The target is a DUF86 domain-containing protein from Hydrogenimonas thermophila.

Target sequence: MIKQKFLQDKELLIKQLRWIEISYEECKKIGIKDNYTIDEFGKFETLCSRYSRGIDFLIRKIFRTIDAYEFENQGTLIDVVNSAHKRGLIDNIDELRIMKDIKNTIVYEYIEDELVDVFEEVLKYCEVLIKIIKNTLGYMENMK

Starting nanobody, numbered sequentially rather than by an antibody scheme: EVQLVESGGGLVQAGGSLRLSCVASGIGANLDYMAWYRQPPGNERDWVATILTDTINYADSVKGRFTVSRDNAKNTLYLQMNSLEPEDTATYYCWDRLNKIWGQGTLVTVSS

Backbone model:
């Protein structure tokens, strides 16, 4: 049961990593601009969506699955993040908090001009997200 | 349909070296999300190394002795195994994590 769920979650995280990296590389090539074509804006919108889902999946699912697999008490969100930091999955816990704040901004933006305001931050912190995901997958590979 | 073919296994004395190859072919084949596993005789498959684009992670038991590399032009993943020990005896498999495809394996036997 728990081992099967752990393996399923690892597979889902790999798929998310691939899609995040595709969007990240596409948006890096576009860069931060004053004006975007419809296609360019769509790519950044996709990056924002994948970034937001990736953070939620890590914090709400993956880190909790790792805690459960190692027989840790599952506590508050703060406890989950502290445990992930102790495991070396997150280098800088303050960066993860900033990443969550950016995600929350994305969720509430309905106006095209206001969403553009977060593109630079998303591009910057998506690199951090990718690193956390890769660290987490490396940790999950070592778990038996 | 992705296909993986391992090769380079054989008999080697302890302390020796061996290089394994994994050739990927077929539509959708790439080497960005791969792994090496091994199955000792009578045992479960054990993780050896993971490749996540530019990041390579190794199991503690092989770190410093085994090295993964790629030749993207040949669609080939390599596992360089140095300072081999009898405990490294196993059938070695490459694994495509995205397509969930195993190779057929190549046997490595390390004698004392």

All structures and changes in binding described here are computed predictions, not measurements.

## Position 57

What does N57→Y do in the nanobody's CDR2?

Result: Binding is predicted to strengthen greatly, and this variant becomes the running best. The asparagine rested only against the target's G138. Tyrosine keeps that contact, packs on target K134, and hydrogen-bonds to N135 and to the backbone of both K134 and N135. Glycine leaves an open patch on a helix, which a broad ring is probably well suited to cover. Nearby, the binder's L52 gains a backbone hydrogen bond to K134.

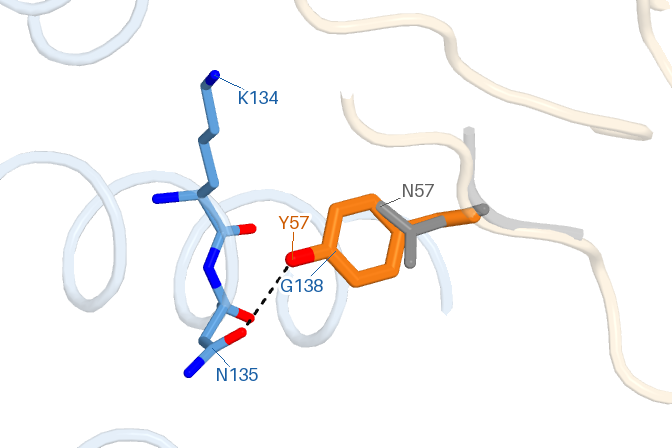
N57→Y beside target K134, N135 and G138, with the old side chain in gray, the new one in orange and the target's residues in blue. These views use one predicted model apiece and draw its polar contacts as dashes; the text follows the consensus of the predictions, so the two can differ.

## Position 28

How does G28→T in CDR1 affect binding?

Result: The modelled interaction is essentially unchanged, so the running best stays. Neither the glycine nor the threonine keeps steady contact with the target.

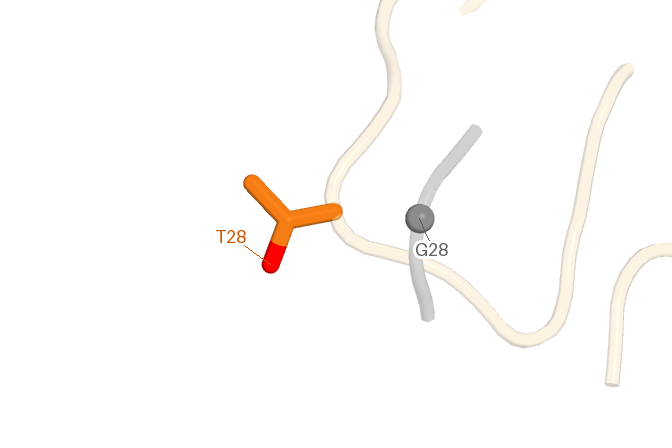
G28→T, with no target residue near enough to draw.

## Positions 29 and 30

What about a pair of serines in CDR1, A29→S/N30→S?

Result: Predicted binding stays about level, and the pair is not kept. These positions have no lasting contact with the target before or after, which suggests that this stretch of the loop contributes little directly.

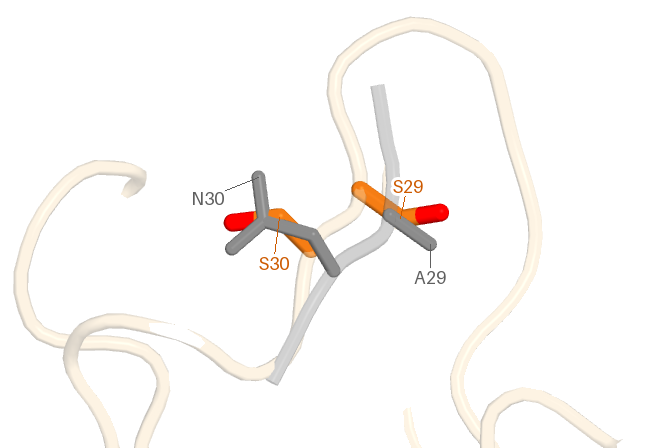
A29→S/N30→S, with no target residue within drawing range.

## Positions 33 and 52

What happens with Y33→V/L52→T, in CDR1 and CDR2?

Result: The modelled interaction gets much weaker, and no reliable bound arrangement emerges. In the running best, the binder's Y33 packs on target L17 and R18 and hydrogen-bonds to E21, while its L52 lies against target L17, K134 and L137. Shortening both side chains probably uncovers this largely hydrophobic patch, though their effects cannot be separated.

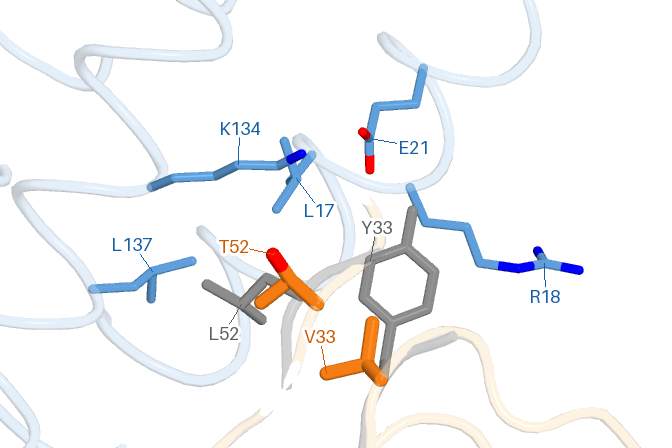
Y33→V/L52→T laid onto the earlier pose, with target L17, R18, E21, K134 and L137.

## Positions 28 and 97

How does G28→T/R97→Y, spanning CDR1 and CDR3, fare?

Result: This pair is predicted to strengthen binding greatly, and both mutations enter the running best, joining Y57. T28 still makes no steady contact and was neutral alone, so the gain most likely comes from Y97.

The arginine packed on target I14 and formed a salt bridge with E141, but it also sat near the target's positive K10. Tyrosine keeps the I14 contact, packs on E141 and hydrogen-bonds to it, all without a charge. Relief from repulsion and better packing plausibly outweigh the lost salt bridge. The binder's framework Y37 also gains a hydrogen bond to E141, while its T50 loses its hold on that residue.

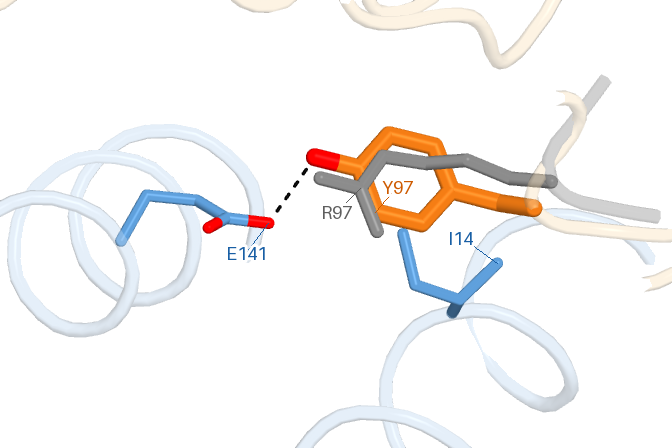
R97→Y with target I14 and E141.

## Positions 53 and 57

What comes of T53→S/Y57→D, both in CDR2?

Result: Predicted binding weakens, and the running best is unchanged. S53 retains the hydrogen bonds to target E21 and K134 but no longer packs on E21. D57 only grazes K134 and G138, giving up the tyrosine's close fit and hydrogen bonds. The binder's D54 also ends up near the like-charged target E21. Its T55 gains contacts with K134, apparently too little to compensate.

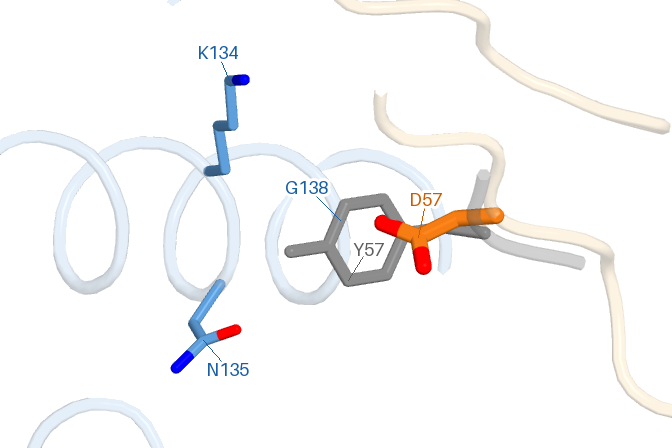
Y57→D with target K134, N135 and G138.

## Positions 33 and 57

How does the design respond to Y33→Q/Y57→I?

Result: The modelled interaction weakens sharply, and the variant is set aside. Q33 merely brushes the target's I14, L17, R18 and E21, with no hydrogen bond to E21. I57 packs only on target G138. The binder's T53 also loses its hydrogen bond to K134. Neither a flexible amide nor a branched hydrocarbon reproduces the contacts of the ring it replaces, and either could contribute to the loss.

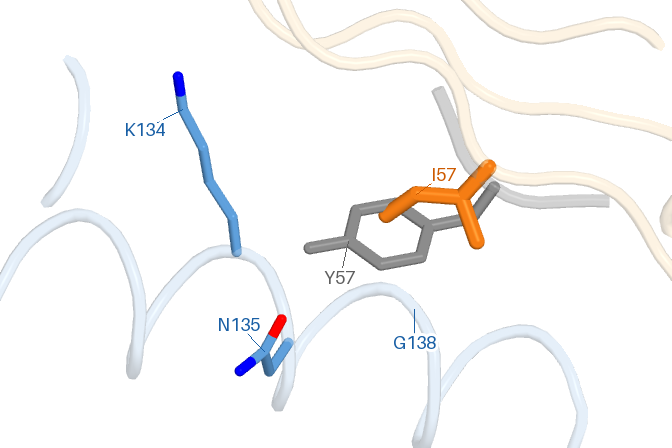
Y57→I with target K134, N135 and G138.

## Positions 33 and 98

What is the effect of Y33→H/L98→F, in CDR1 and CDR3?

Result: A large loss of binding is predicted, so neither mutation is kept. H33 still packs on target R18 and hydrogen-bonds to E21, but it loses L17. F98 packs on R18, as the leucine did. Elsewhere, the binder's T53 lets go of E21, and its K100 comes near the target's positive K15. The smaller ring at 33 may cover too little, or the larger one at 98 may disturb the fit.

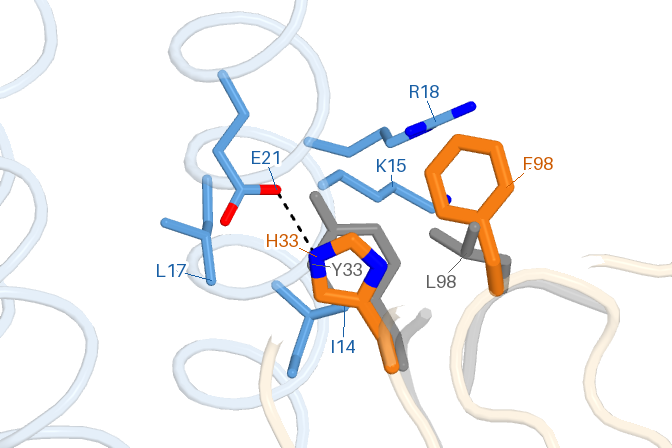
Y33→H/L98→F with target I14, K15, L17, R18 and E21.

## Positions 52 and 100

What does L52→G/K100→S do across CDR2 and CDR3?

Result: Binding is predicted to weaken severely, with no dependable model of the complex. Glycine removes the side chain that packed on target L17, K134 and L137. Serine cannot supply the salt bridge that the binder's K100 made with target E11. Either loss could matter, and the running best stands.

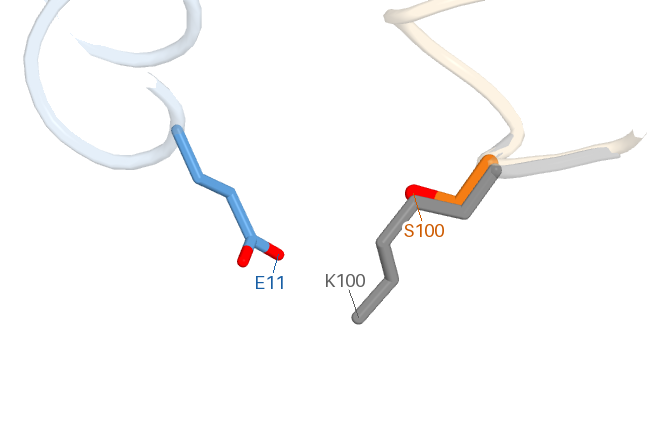
K100→S laid onto the earlier pose, with target E11.

## Positions 52 and 98

How does L52→E/L98→I turn out?

Result: The modelled interaction gets far weaker, and the nanobody's placement becomes uncertain. Glutamate at 52 might seem a natural partner for target K134, but it would also bring a charge against L17 and L137. Isoleucine at 98 reshapes the side chain that lay on target R18. The charge is the likelier culprit, though the pair does not prove it.

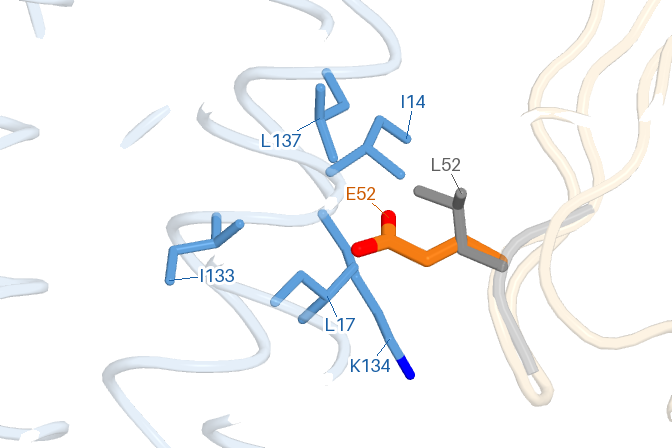
L52→E laid onto the earlier pose, with target I14, L17, I133, K134 and L137.

## Positions 33 and 52, with serine and lysine

What follows from Y33→S/L52→K?

Result: Predicted binding again weakens greatly, with no trustworthy pose. Serine is probably too short to span target L17, R18 and E21 as the tyrosine did. Lysine would put a positive charge by the target's leucines and its own positive K134. Both are plausible costs, and the running best remains.

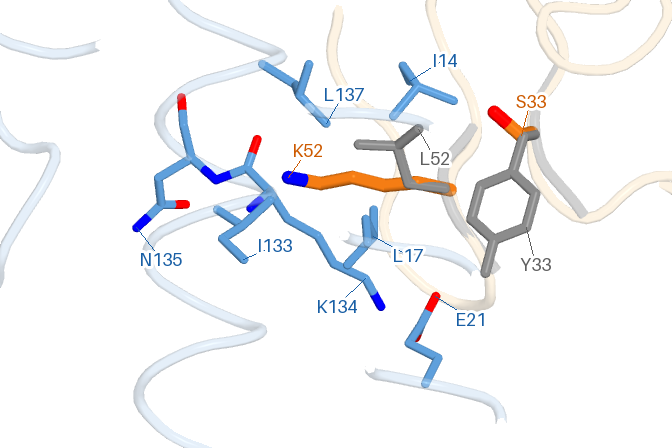
Y33→S/L52→K laid onto the earlier pose, with target I14, L17, E21, I133, K134, N135 and L137.

## Position 50

What does a tyrosine do at the start of CDR2, in T50→Y?

Result: It is predicted to weaken binding substantially and is not kept. The threonine only skimmed target E141, whereas the tyrosine packs on L137 and E141. However, the binder's Y97 stops packing on E141, its Y57 stops packing on N135, and its K100 moves near target K15. The new ring probably crowds a space that its neighbours already use well, so added contact at one position costs contact at others.

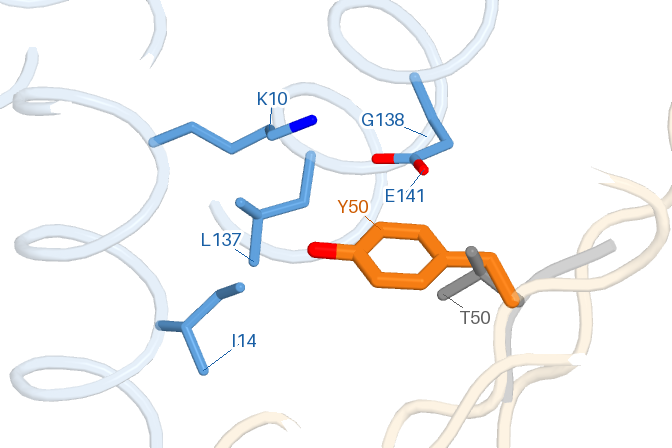
T50→Y with target K10, I14, L137, G138 and E141.

## Positions 57 and 99

What changes with Y57→F/N99→Q, in CDR2 and CDR3?

Result: Predicted binding holds about steady, leaving the running best in place. Position 99 has no stable target contact in either form. F57 packs on target K134, N135 and G138 but makes none of the tyrosine's hydrogen bonds. This suggests that the ring supplies most of the benefit at 57 and that the hydroxyl is dispensable.

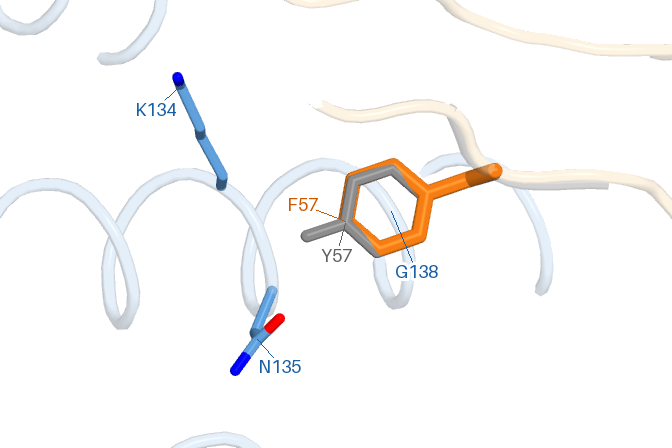
Y57→F with target K134, N135 and G138.

## Positions 33 and 52, with phenylalanine and alanine

How does the nonpolar pair Y33→F/L52→A behave?

Result: The modelled interaction becomes much weaker, and the variant is dropped. The nanobody shifts on the target. A52 packs only on K134, while F33 leaves R18 and E21 for L17, K134 and L137, the leucine's former partners. The binder's T53 loses its hydrogen bonds to E21 and K134, and new contacts with target K131 and Y139 evidently do not make up the difference. The ring may be drawn into the vacancy at 52, so this does not test the hydroxyl at 33 alone.

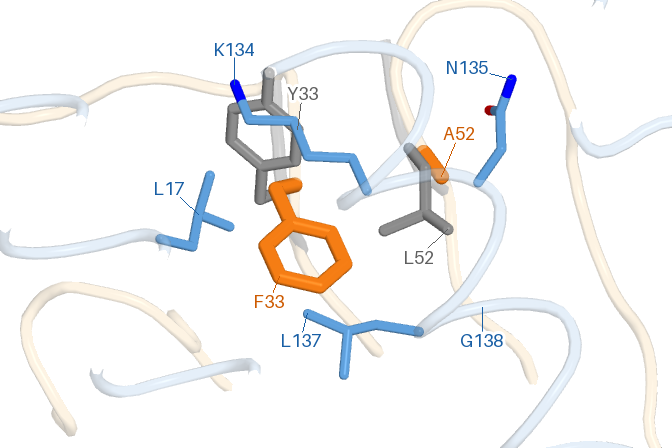
Y33→F/L52→A with the old binder laid onto the new pose, alongside target L17, K134, N135, L137 and G138.

## Positions 57 and 100

What happens under Y57→N/K100→P?

Result: The pair is predicted to weaken binding and is not carried forward. Restoring asparagine at 57 leaves only the contact with target G138, reversing a mutation that helped on its own. Proline at 100 loses the packing and salt bridge with target E11, but its share of the decline is unknown.

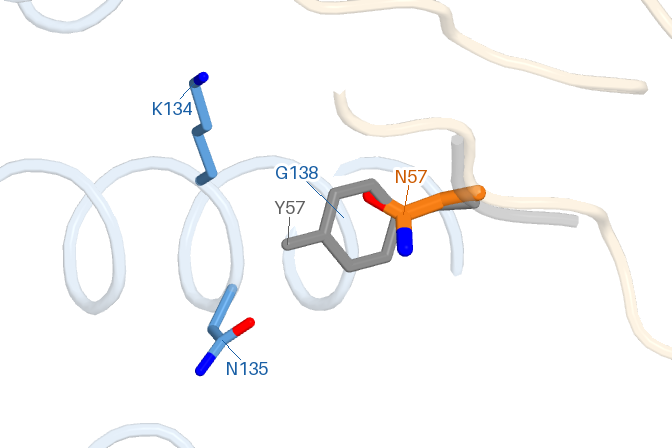
Y57→N with target K134, N135 and G138.

## Position 52

What does L52→D do by itself?

Result: The modelled interaction weakens drastically, and no convincing pose remains. This mutation isolates position 52. A short, charged side chain replaces the leucine that lay on target L17, L137 and K134. The likely cost is lost hydrophobic packing together with a partly buried carboxylate, which the nearby lysine apparently cannot offset.

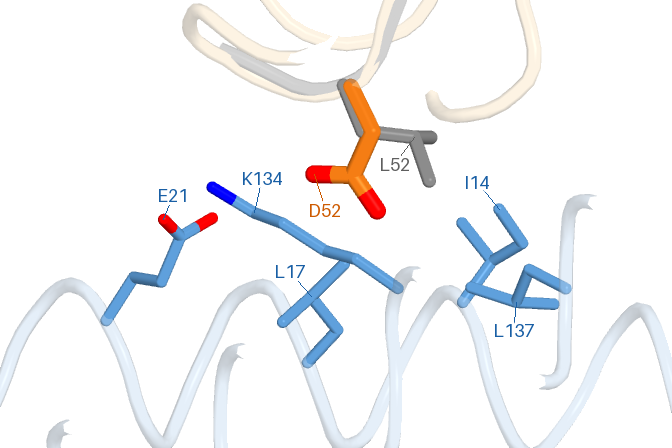
L52→D laid onto the earlier pose, with target I14, L17, E21, K134 and L137.

## What this target wants

The best design overall carries G28→T/N57→Y/R97→Y. It is predicted to bind far more strongly than the starting nanobody, through a confidently modelled interface.

Final sequence: EVQLVESGGGLVQAGGSLRLSCVASGITANLDYMAWYRQPPGNERDWVATILTDTIYYADSVKGRFTVSRDNAKNTLYLQMNSLEPEDTATYYCWDYLNKIWGQGTLVTVSS

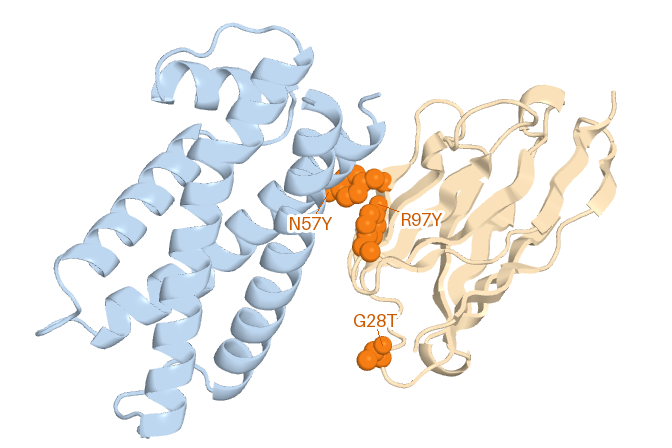
The final complex, with the target in pale blue, the binder in pale orange and the side chains that differ from the start as orange spheres.

The predictions favor aromatic rings and hydrophobic packing against the target's helices. At binder position 57, tyrosine or phenylalanine covers target K134, N135 and G138. At 97, an uncharged tyrosine suits target I14 and E141 better than arginine, probably in part because K10 is close.

They also favor keeping the binder's L52 on target L17 and L137, and its Y33 across L17, R18 and E21. Every variant that replaced either had much weaker predicted binding, although Y33 was never changed alone.

Around these, the binder's T53 hydrogen-bonds to target E21 and K134, its D54 and K100 form salt bridges with K134 and E11 respectively, and its L98 packs on R18. Framework residues Y37 and W47 meet target E141, with W47 also reaching N142. The individual worth of these supporting contacts is untested.

The changes tried at binder positions 28, 29, 30 and 99 appear to matter little. The predictions argue against a small or charged residue at 52, giving up the ring at 57, and a bulky tyrosine at 50.